# A minibinder interface on a DUF4365 domain-containing protein

This site asks a binder to handle greasy and polar surfaces side by side. On the target, a DUF4365 domain-containing protein from Gammaproteobacteria, a patch of aromatic and aliphatic side chains adjoins strands that offer hydrogen-bonding groups, with a basic loop nearby. Covering such a surface displaces water, so any polar group that becomes buried needs a new partner.

Target sequence: MPQYKRKRRTRELMIADLSTNHIEYFALKAGFSIEKLEVDYGYDVRLYTYNNDGEFENGTIYFQLKATDNIDQYRLKSGGFSFPIEKKHLETWLKEIEPVILILFDAQEEKAYWVYLQLYFEQQNIFFDAIQTERFSVHLNEVVDVDAIRKWRNYKNSLFSQLYGHIKRHV

Starting binder, a helical design of 68 residues: MLEELLKALGGTPEEAAEVLKELAKDPDKAKETVNSIDDPEDLRKISFYANAFFPEEAAQKFEDLIIQ

Co-folded model of the target and the binder:
Amino acid sequence: MPQYKRKRRTRELMIADLSTNHIEYFALKAGFSIEKLEVDYGYDVRLYTYNNDGEFENGTIYFQLKATDNIDQYRLKSGGFSFPIEKKHLETWLKEIEPVILILFDAQEEKAYWVYLQLYFEQQNIFFDAIQTERFSVHLNEVVDVDAIRKWRNYKNSLFSQLYGHIKRHV
Amino acid sequence: MLEELLKALGGTPEEAAEVLKELAKDPDKAKETVNSIDDPEDLRKISFYANAFFPEEAAQKFEDLIIQ
């Protein structure tokens, strides 16, 4: 007798949704909003920011969310976490002009940790093209909270301030 | 070896990669040396340079030494 299964809401789906909800909670507390992306080009969520008058600010922040029930597999002896990324995804993310934040969500403790991917590589003076591995492990030390959300806004705003007036639309 | 590695981590990426390459030739010494390092920044740099300059298997061996 053949046995088939209906489409299931797996634990993996549940913790992925919880990770999105976790980020949205802090975004809302900061007075911002998120968009869950329907088209999967390697980003799960975008963050939109607003000034003190509630006016939309140009530019967004992209997020890649990774949720786990077993965060200890990534735990460093020094504190923080090491998470492996496939180089093909990393290439896409590092070439993005807007900030890309990698989020590691601990579904058991309901805490998230983050790293700003473009900055992580820039601070070591090594360009992506020098990387020889097919997977690259990045370290995450920072906890997601409202202050993290405000830091991400500042990264994006500083970047766009530098770009204003320096980009040609036609070459 | 520990002093040489820590000095190299403060130098150029190429200097650090060269010391890590020599260290990797003796796995028992590599384990002993990395296990004596507690500074998160030094461990992050070891990971970064290993991931940047070494084949995946060699880079993973260094990462395995710093994951609990």

All structures and binding outcomes here are computed predictions, not measurements. Each step makes one mutation in the best design so far, called the reference, and is compared with it.

## Helix 4 and the C-terminus

Step 1. With Ala52 to Ser in place in helix 4, the binder is predicted to bind the target worse. Ala52 rests against target Ile126, and its backbone forms a hydrogen bond with that of target Gln132. The serine variant cannot be placed reliably on the target, so its contacts are unknown. A likely reason for the loss is that a hydroxyl is costly to bury beside a hydrocarbon side chain.

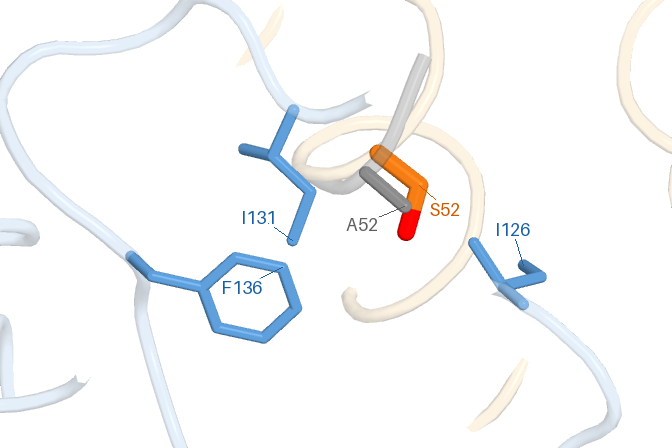
Binder Ala52 to Ser near target Ile126, Ile131 and Phe136, with the old side chain in gray, the new one in orange and target residues in blue. Dashes in these pictures mark polar contacts in a single prediction; the text goes by what most predictions agree on, which may be fewer bonds.

Step 2. Leu43 to Asp, earlier in helix 4, makes the binder inferior to the reference in predicted binding. Leu43 lies against target Lys77, and the mutant has no dependable binding arrangement. An acid beside a lysine may look attractive, but much of a lysine side chain is hydrocarbon. Leucine probably suits that surface better, and aspartate is also a poor helix former.

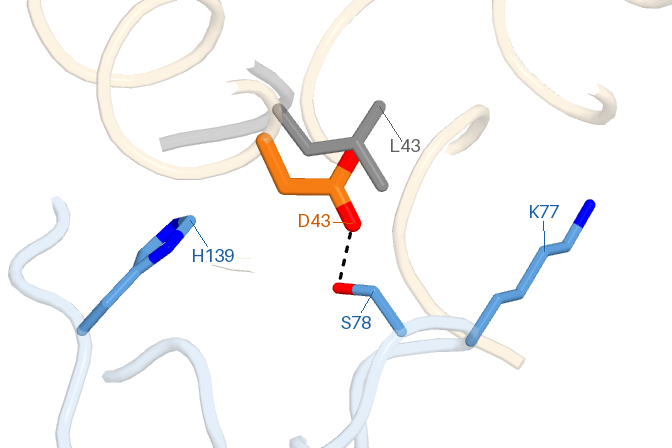
Binder Leu43 to Asp, with target Lys77, Ser78 and His139.

Step 3. Applied to the binder's last residue, Gln68 to Phe is predicted to be highly detrimental to binding. Gln68 touches target Lys77 and pairs backbone to backbone with target Arg75. With phenylalanine, no trustworthy complex emerges. The backbone bond is possible in principle for either residue, so the trouble may lie in fitting a rigid, nonpolar ring against this charged loop.

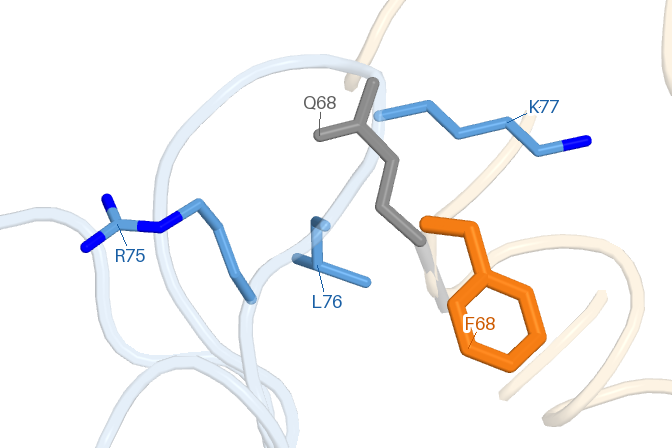
Binder Gln68 to Phe beside target Arg75, Leu76 and Lys77.

Step 4. With Lys45 to Phe in helix 4, the binder is expected to bind less well. Lys45 only grazes target Gln124. The new ring makes fuller contact with that glutamine, but binder Tyr49 loses its hydrogen bond to it. Pressing a nonpolar ring against an amide may be a poor exchange for a well-solvated lysine. The starting design remains the reference.

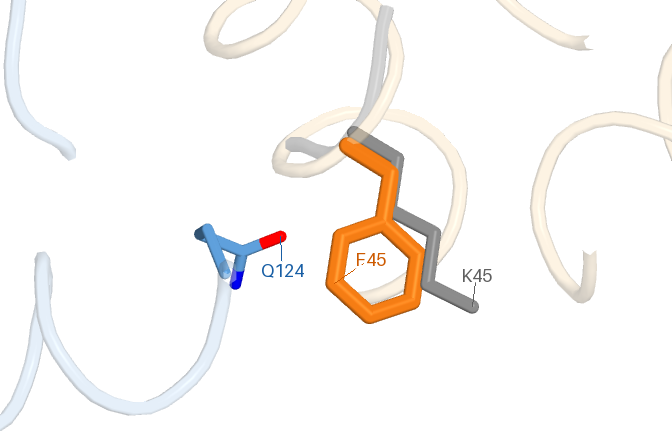
Binder Lys45 to Phe next to target Gln124.

## The aromatic patch and the adjoining strand

Step 5. Asn51 to Trp, in helix 4, makes the binder far superior to the reference in predicted binding. Asn51 touches target Phe136 and Ser137, with backbone-mediated hydrogen bonds to Thr133 and Ser137. Tryptophan gives up those bonds and spreads across target Thr133, Arg135, Phe136 and Ser137. Binder Glu56 gains contact with target Thr133 and a hydrogen bond to the Glu134 backbone, while binder Ala52 loses its bond to target Gln132. Broad coverage by the indole ring seems to outweigh the lost bonds. Trp51 is carried forward.

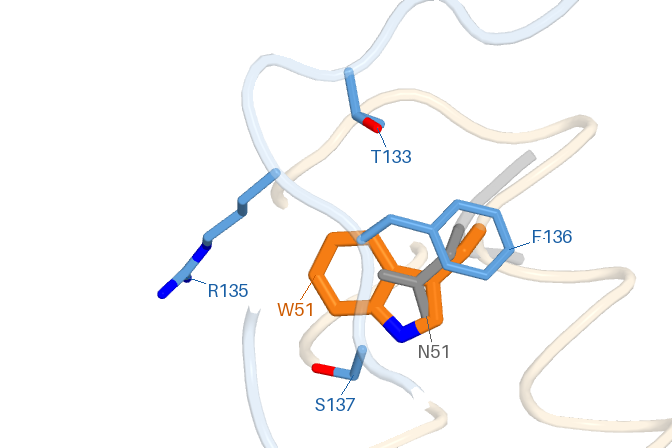
Binder Asn51 to Trp, with target Thr133, Arg135, Phe136 and Ser137.

Step 6. Applied to this new reference, Arg44 to Ala is predicted to be very damaging to binding. From helix 4, Arg44 lies against target Tyr120 and His139 and forms a hydrogen bond with Gln124. The alanine variant has no reliable placement. Arginine's long chain and flat guanidinium group sit well against rings, which a methyl group presumably cannot reach.

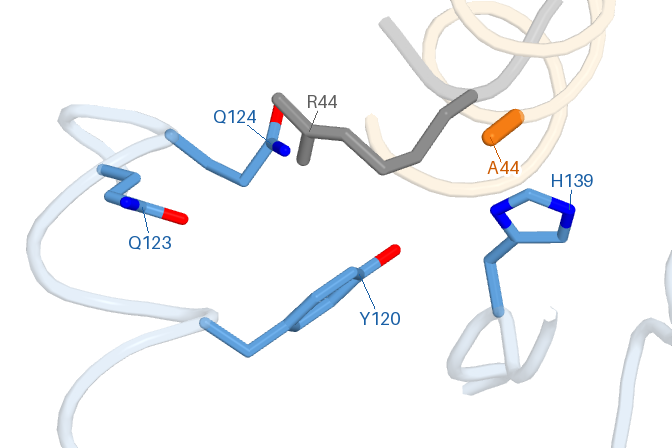
Binder Arg44 to Ala, with target Tyr120, Gln124 and His139.

Step 7. With Phe48 to Asn in the middle of helix 4, modelled binding is far worse. Phe48 nestles among target Tyr120, Phe121, Gln124, Ile126 and Phe136. Asparagine forms hydrogen bonds with target Tyr120, Gln124 and the Ser137 backbone, but no longer reaches Phe121 or Ile126. Neighbouring contacts shift too, and binder Tyr49 loses its bond to target Gln124. The new hydrogen bonds apparently cannot replace an aromatic ring in this largely hydrophobic patch.

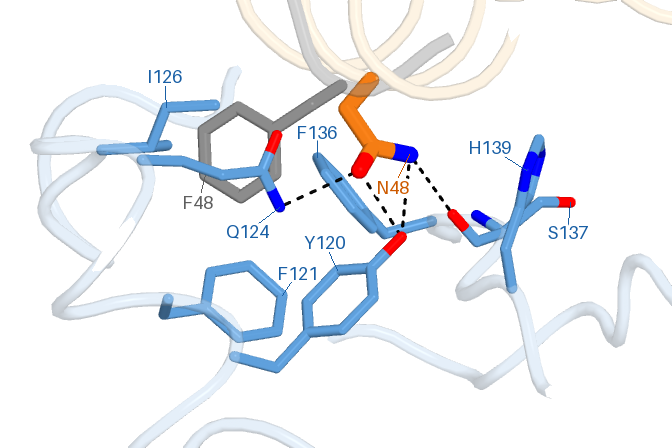
Binder Phe48 to Asn among target Tyr120, Phe121, Gln124, Ile126, Phe136 and Ser137.

Step 8. Glu56 to Asp, in helix 5, leaves predicted binding on par with the reference. Glu56 touches target Thr133, bonds to the Glu134 backbone and forms a salt bridge with Arg135. The shorter aspartate loses the salt bridge but bonds to the backbones of both Glu134 and Arg135. Binder Gln60 also loses a hydrogen bond to target Arg135, while helix 4 gains contacts with target Ile126 and Thr133. The changes appear to cancel, and Glu56 stays.

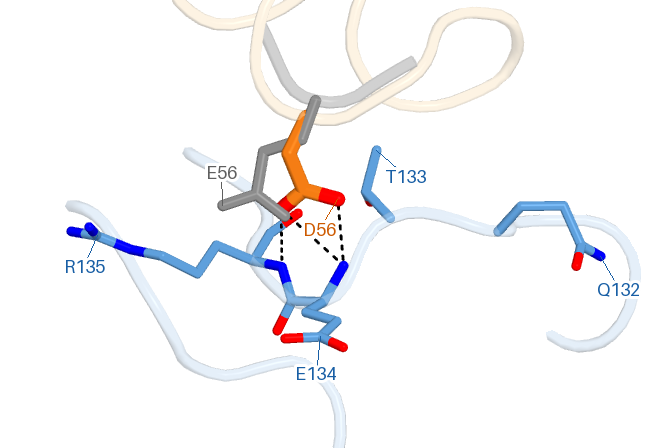
Binder Glu56 to Asp beside target Thr133, Glu134 and Arg135.

Step 9. Arg44 to Ser is predicted to be strongly detrimental to binding. Serine touches target His139 and forms a hydrogen bond with it, but arginine's contacts with target Tyr120 and Gln124 are gone. As with alanine, the side chain seems too short to span the space between the target's Tyr120 and His139, and a local hydrogen bond does not compensate.

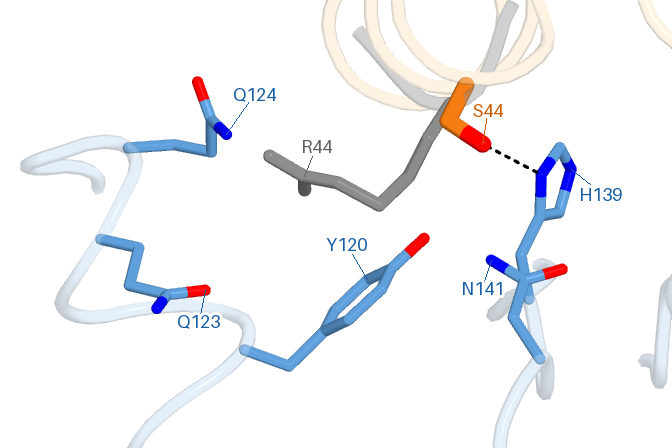
Binder Arg44 to Ser, with target Tyr120, Gln124, His139 and Asn141.

## Helix 4 around binder Phe48

Step 10. With Tyr49 to Phe in place, the binder is expected to bind about the same. Removing the hydroxyl replaces a hydrogen bond to target Gln124 with simple ring contact, and binder Pro13 and Phe53 lose touch with target Ile126. That hydrogen bond therefore looks dispensable, which suggests that its loss alone does not explain step 4. The reference keeps Tyr49.

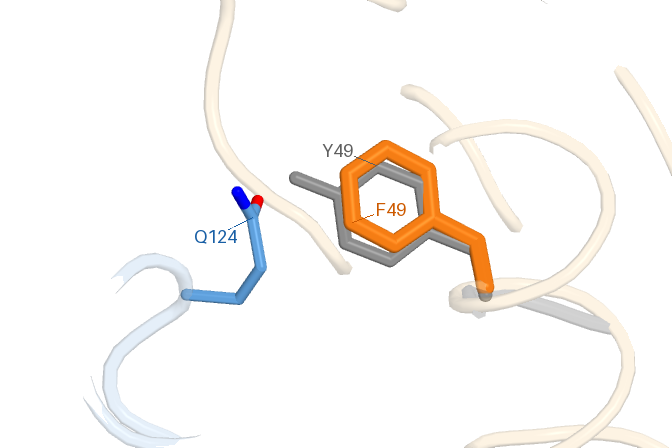
Binder Tyr49 to Phe next to target Gln124.

Step 11. Ser47 to Gln makes the binder far inferior to the reference in computed binding. Ser47 sits against target His139 and forms a hydrogen bond with it, whereas the mutant yields no credible complex. Glutamine can also form hydrogen bonds, so size is the likelier problem. The helix may approach the target strand too closely here to admit a longer side chain.

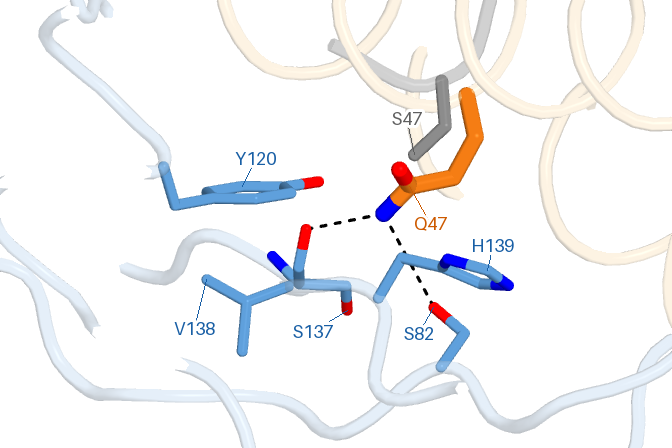
Binder Ser47 to Gln, with target Ser82, Tyr120, Ser137 and His139.

Step 12. Trp51 to Ile is predicted to weaken binding greatly. Trp51 covers target Thr133, Arg135, Phe136 and Ser137, and with isoleucine the binder's position becomes uncertain. Hydrophobicity alone does not seem sufficient. A compact, branched side chain offers neither the broad face of tryptophan nor the polar amide of the original asparagine.

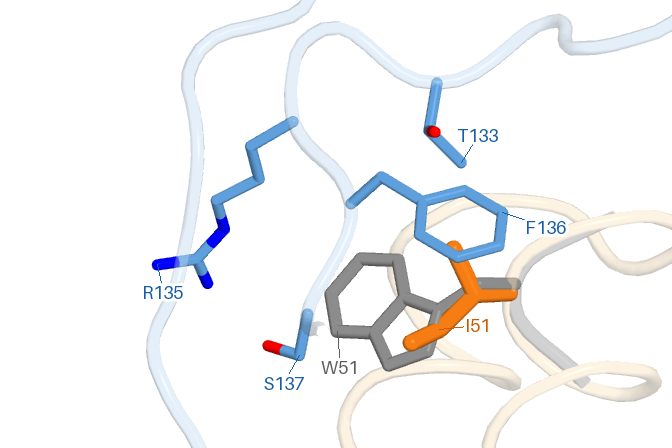
Binder Trp51 to Ile, overlaid on the earlier design's pose, with target Thr133, Arg135, Phe136 and Ser137.

Step 13. With Ala52 to Val in place, the binder is predicted to bind better. In the Trp51 reference, Ala52 only skims target Ile126, Ala130, Ile131 and Phe136. Valine makes firm contact with Ile126 and Phe136, although binder Pro13 and Phe53 lose their contact with target Ile126. Together with the serine result, this suggests a nonpolar recess with room for a little more hydrocarbon. Val52 joins Trp51 in the reference.

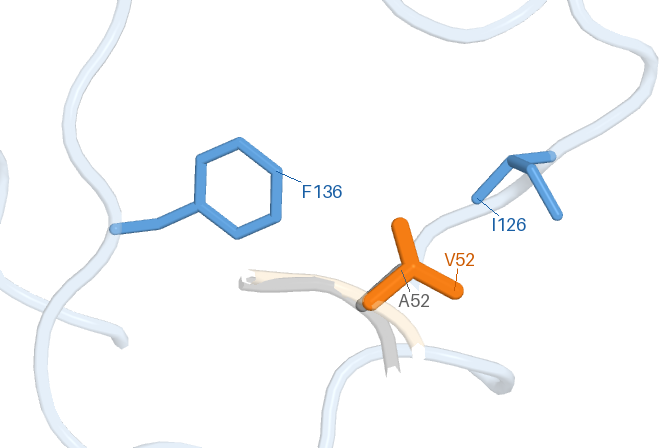
Binder Ala52 to Val beside target Ile126 and Phe136.

## The target's basic loop and the surface around His139

Step 14. Ile66 to Val, at the end of helix 5, leaves the binder level with the reference in predicted binding. Ile66 rests on target Leu76 and pairs with the backbone of Lys77. Valine makes only glancing contact there and lacks the backbone bond, and binder Gln68 loses its own bond to target Arg75. The contacts do not explain why these losses cost so little. Ile66 is retained.

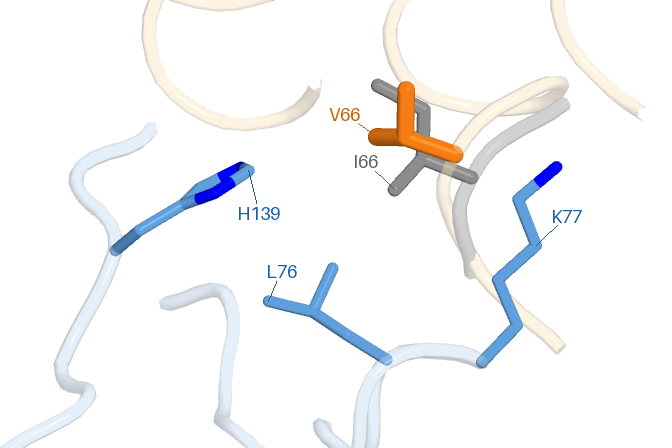
Binder Ile66 to Val, with target Leu76, Lys77 and His139.

Step 15. Applied to the loop before helix 4, Ile37 to Glu is predicted to be detrimental to binding. Both residues merely brush target Lys77, and the acid forms no salt bridge, so the interface contacts offer no explanation. One possibility is that isoleucine helps to hold the binder's own loop in shape.

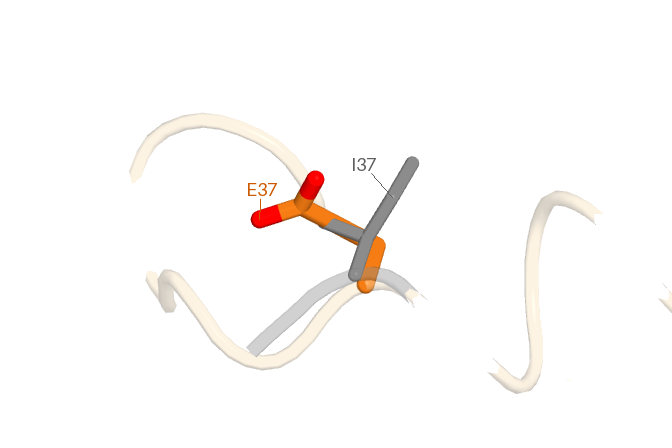
Binder Ile37 to Glu, with no target residue near enough to be drawn.

Step 16. With Gln68 to Arg at the C-terminus, modelled binding is about the same. Arginine keeps the backbone hydrogen bond to target Arg75, though it loses glutamine's packing against Arg75 and Lys77. Set beside the phenylalanine result, this suggests that the position accepts flexible polar side chains, even a positive one near a basic loop. Gln68 stays.

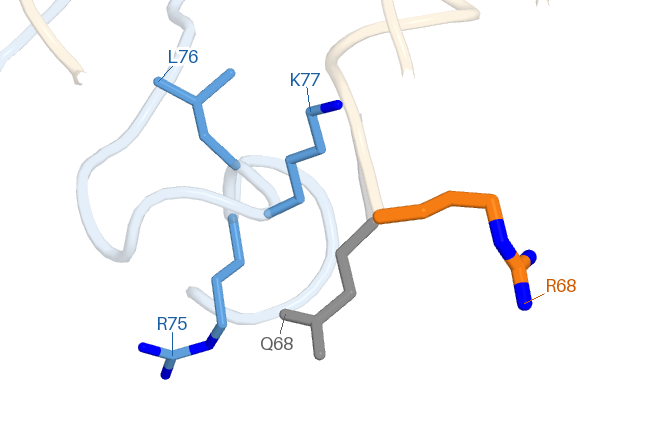
Binder Gln68 to Arg beside target Arg75, Leu76 and Lys77.

Step 17. Glu63 to Arg, in helix 5, puts the binder far below the reference in predicted binding. Glu63 forms hydrogen bonds with target Ser82 and His139 and touches Ser137. The arginine variant settles into no dependable arrangement. It replaces a hydrogen-bond acceptor with a larger, oppositely charged donor, which probably cannot serve the same partners.

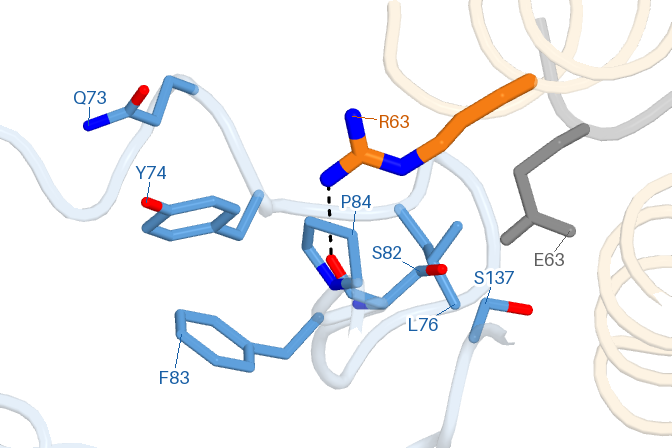
Binder Glu63 to Arg, with target Gln73, Leu76, Ser82 and Ser137.

Step 18. Arg44 to Ile, back in helix 4, is predicted to be severely detrimental to binding. In this reference Arg44 still lies against target Tyr120 and His139, though without its earlier bond to Gln124. The isoleucine variant cannot be positioned with confidence. Since alanine, serine and isoleucine all fare badly, arginine's reach and flat, charged tip are the likeliest sources of its value.

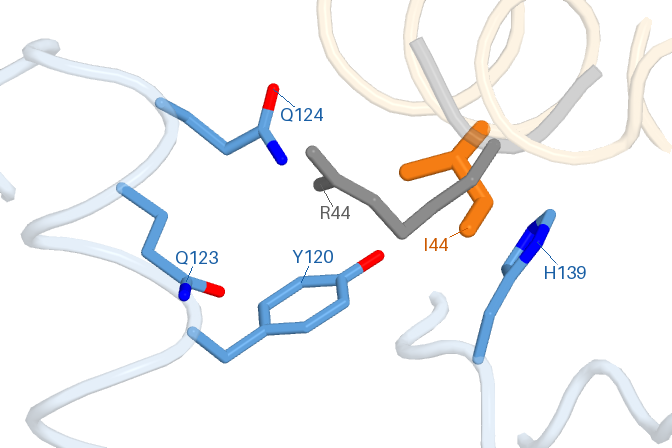
Binder Arg44 to Ile, with target Tyr120, Gln124 and His139.

## The interface as a whole

The best design carries Asn51 to Trp and Ala52 to Val. It is predicted to bind far better than the starting design, and its interface is modelled with confidence.

Final sequence: MLEELLKALGGTPEEAAEVLKELAKDPDKAKETVNSIDDPEDLRKISFYAWVFFPEEAAQKFEDLIIQ

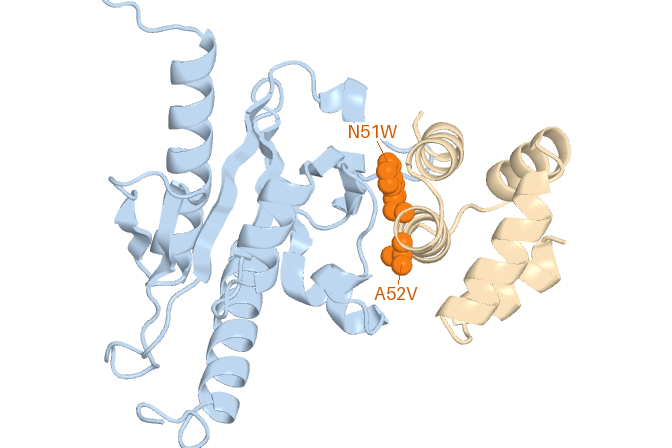
The final complex, with the target in pale blue, the binder in pale orange and the changed side chains, Trp51 and Val52, as orange spheres.

The predictions favor an interface built on helix 4. Its nonpolar core calls for an aromatic ring at binder position 48, facing target Tyr120, Phe121, Ile126 and Phe136, and a broad tryptophan at 51 along the strand around target Phe136. A modest hydrophobic residue such as valine suits position 52, beside target Ile126.

Around target His139, they favor a long arginine at binder position 44, a small hydrogen-bonding serine at 47 and a glutamate at 63 that also reaches target Ser82. Near target Lys77, binder Leu43 and Ile37 are preferred to the acids tried. There is more latitude at binder positions 49, 56, 66 and 68, which tolerate Phe, Asp, Val and Arg respectively as single mutations.

The predictions argue against small polar residues at binder positions 48 and 52, isoleucine at 51, shorter side chains at 44, extra length at 47, charge reversal at 63 and phenylalanine at 45 or 68.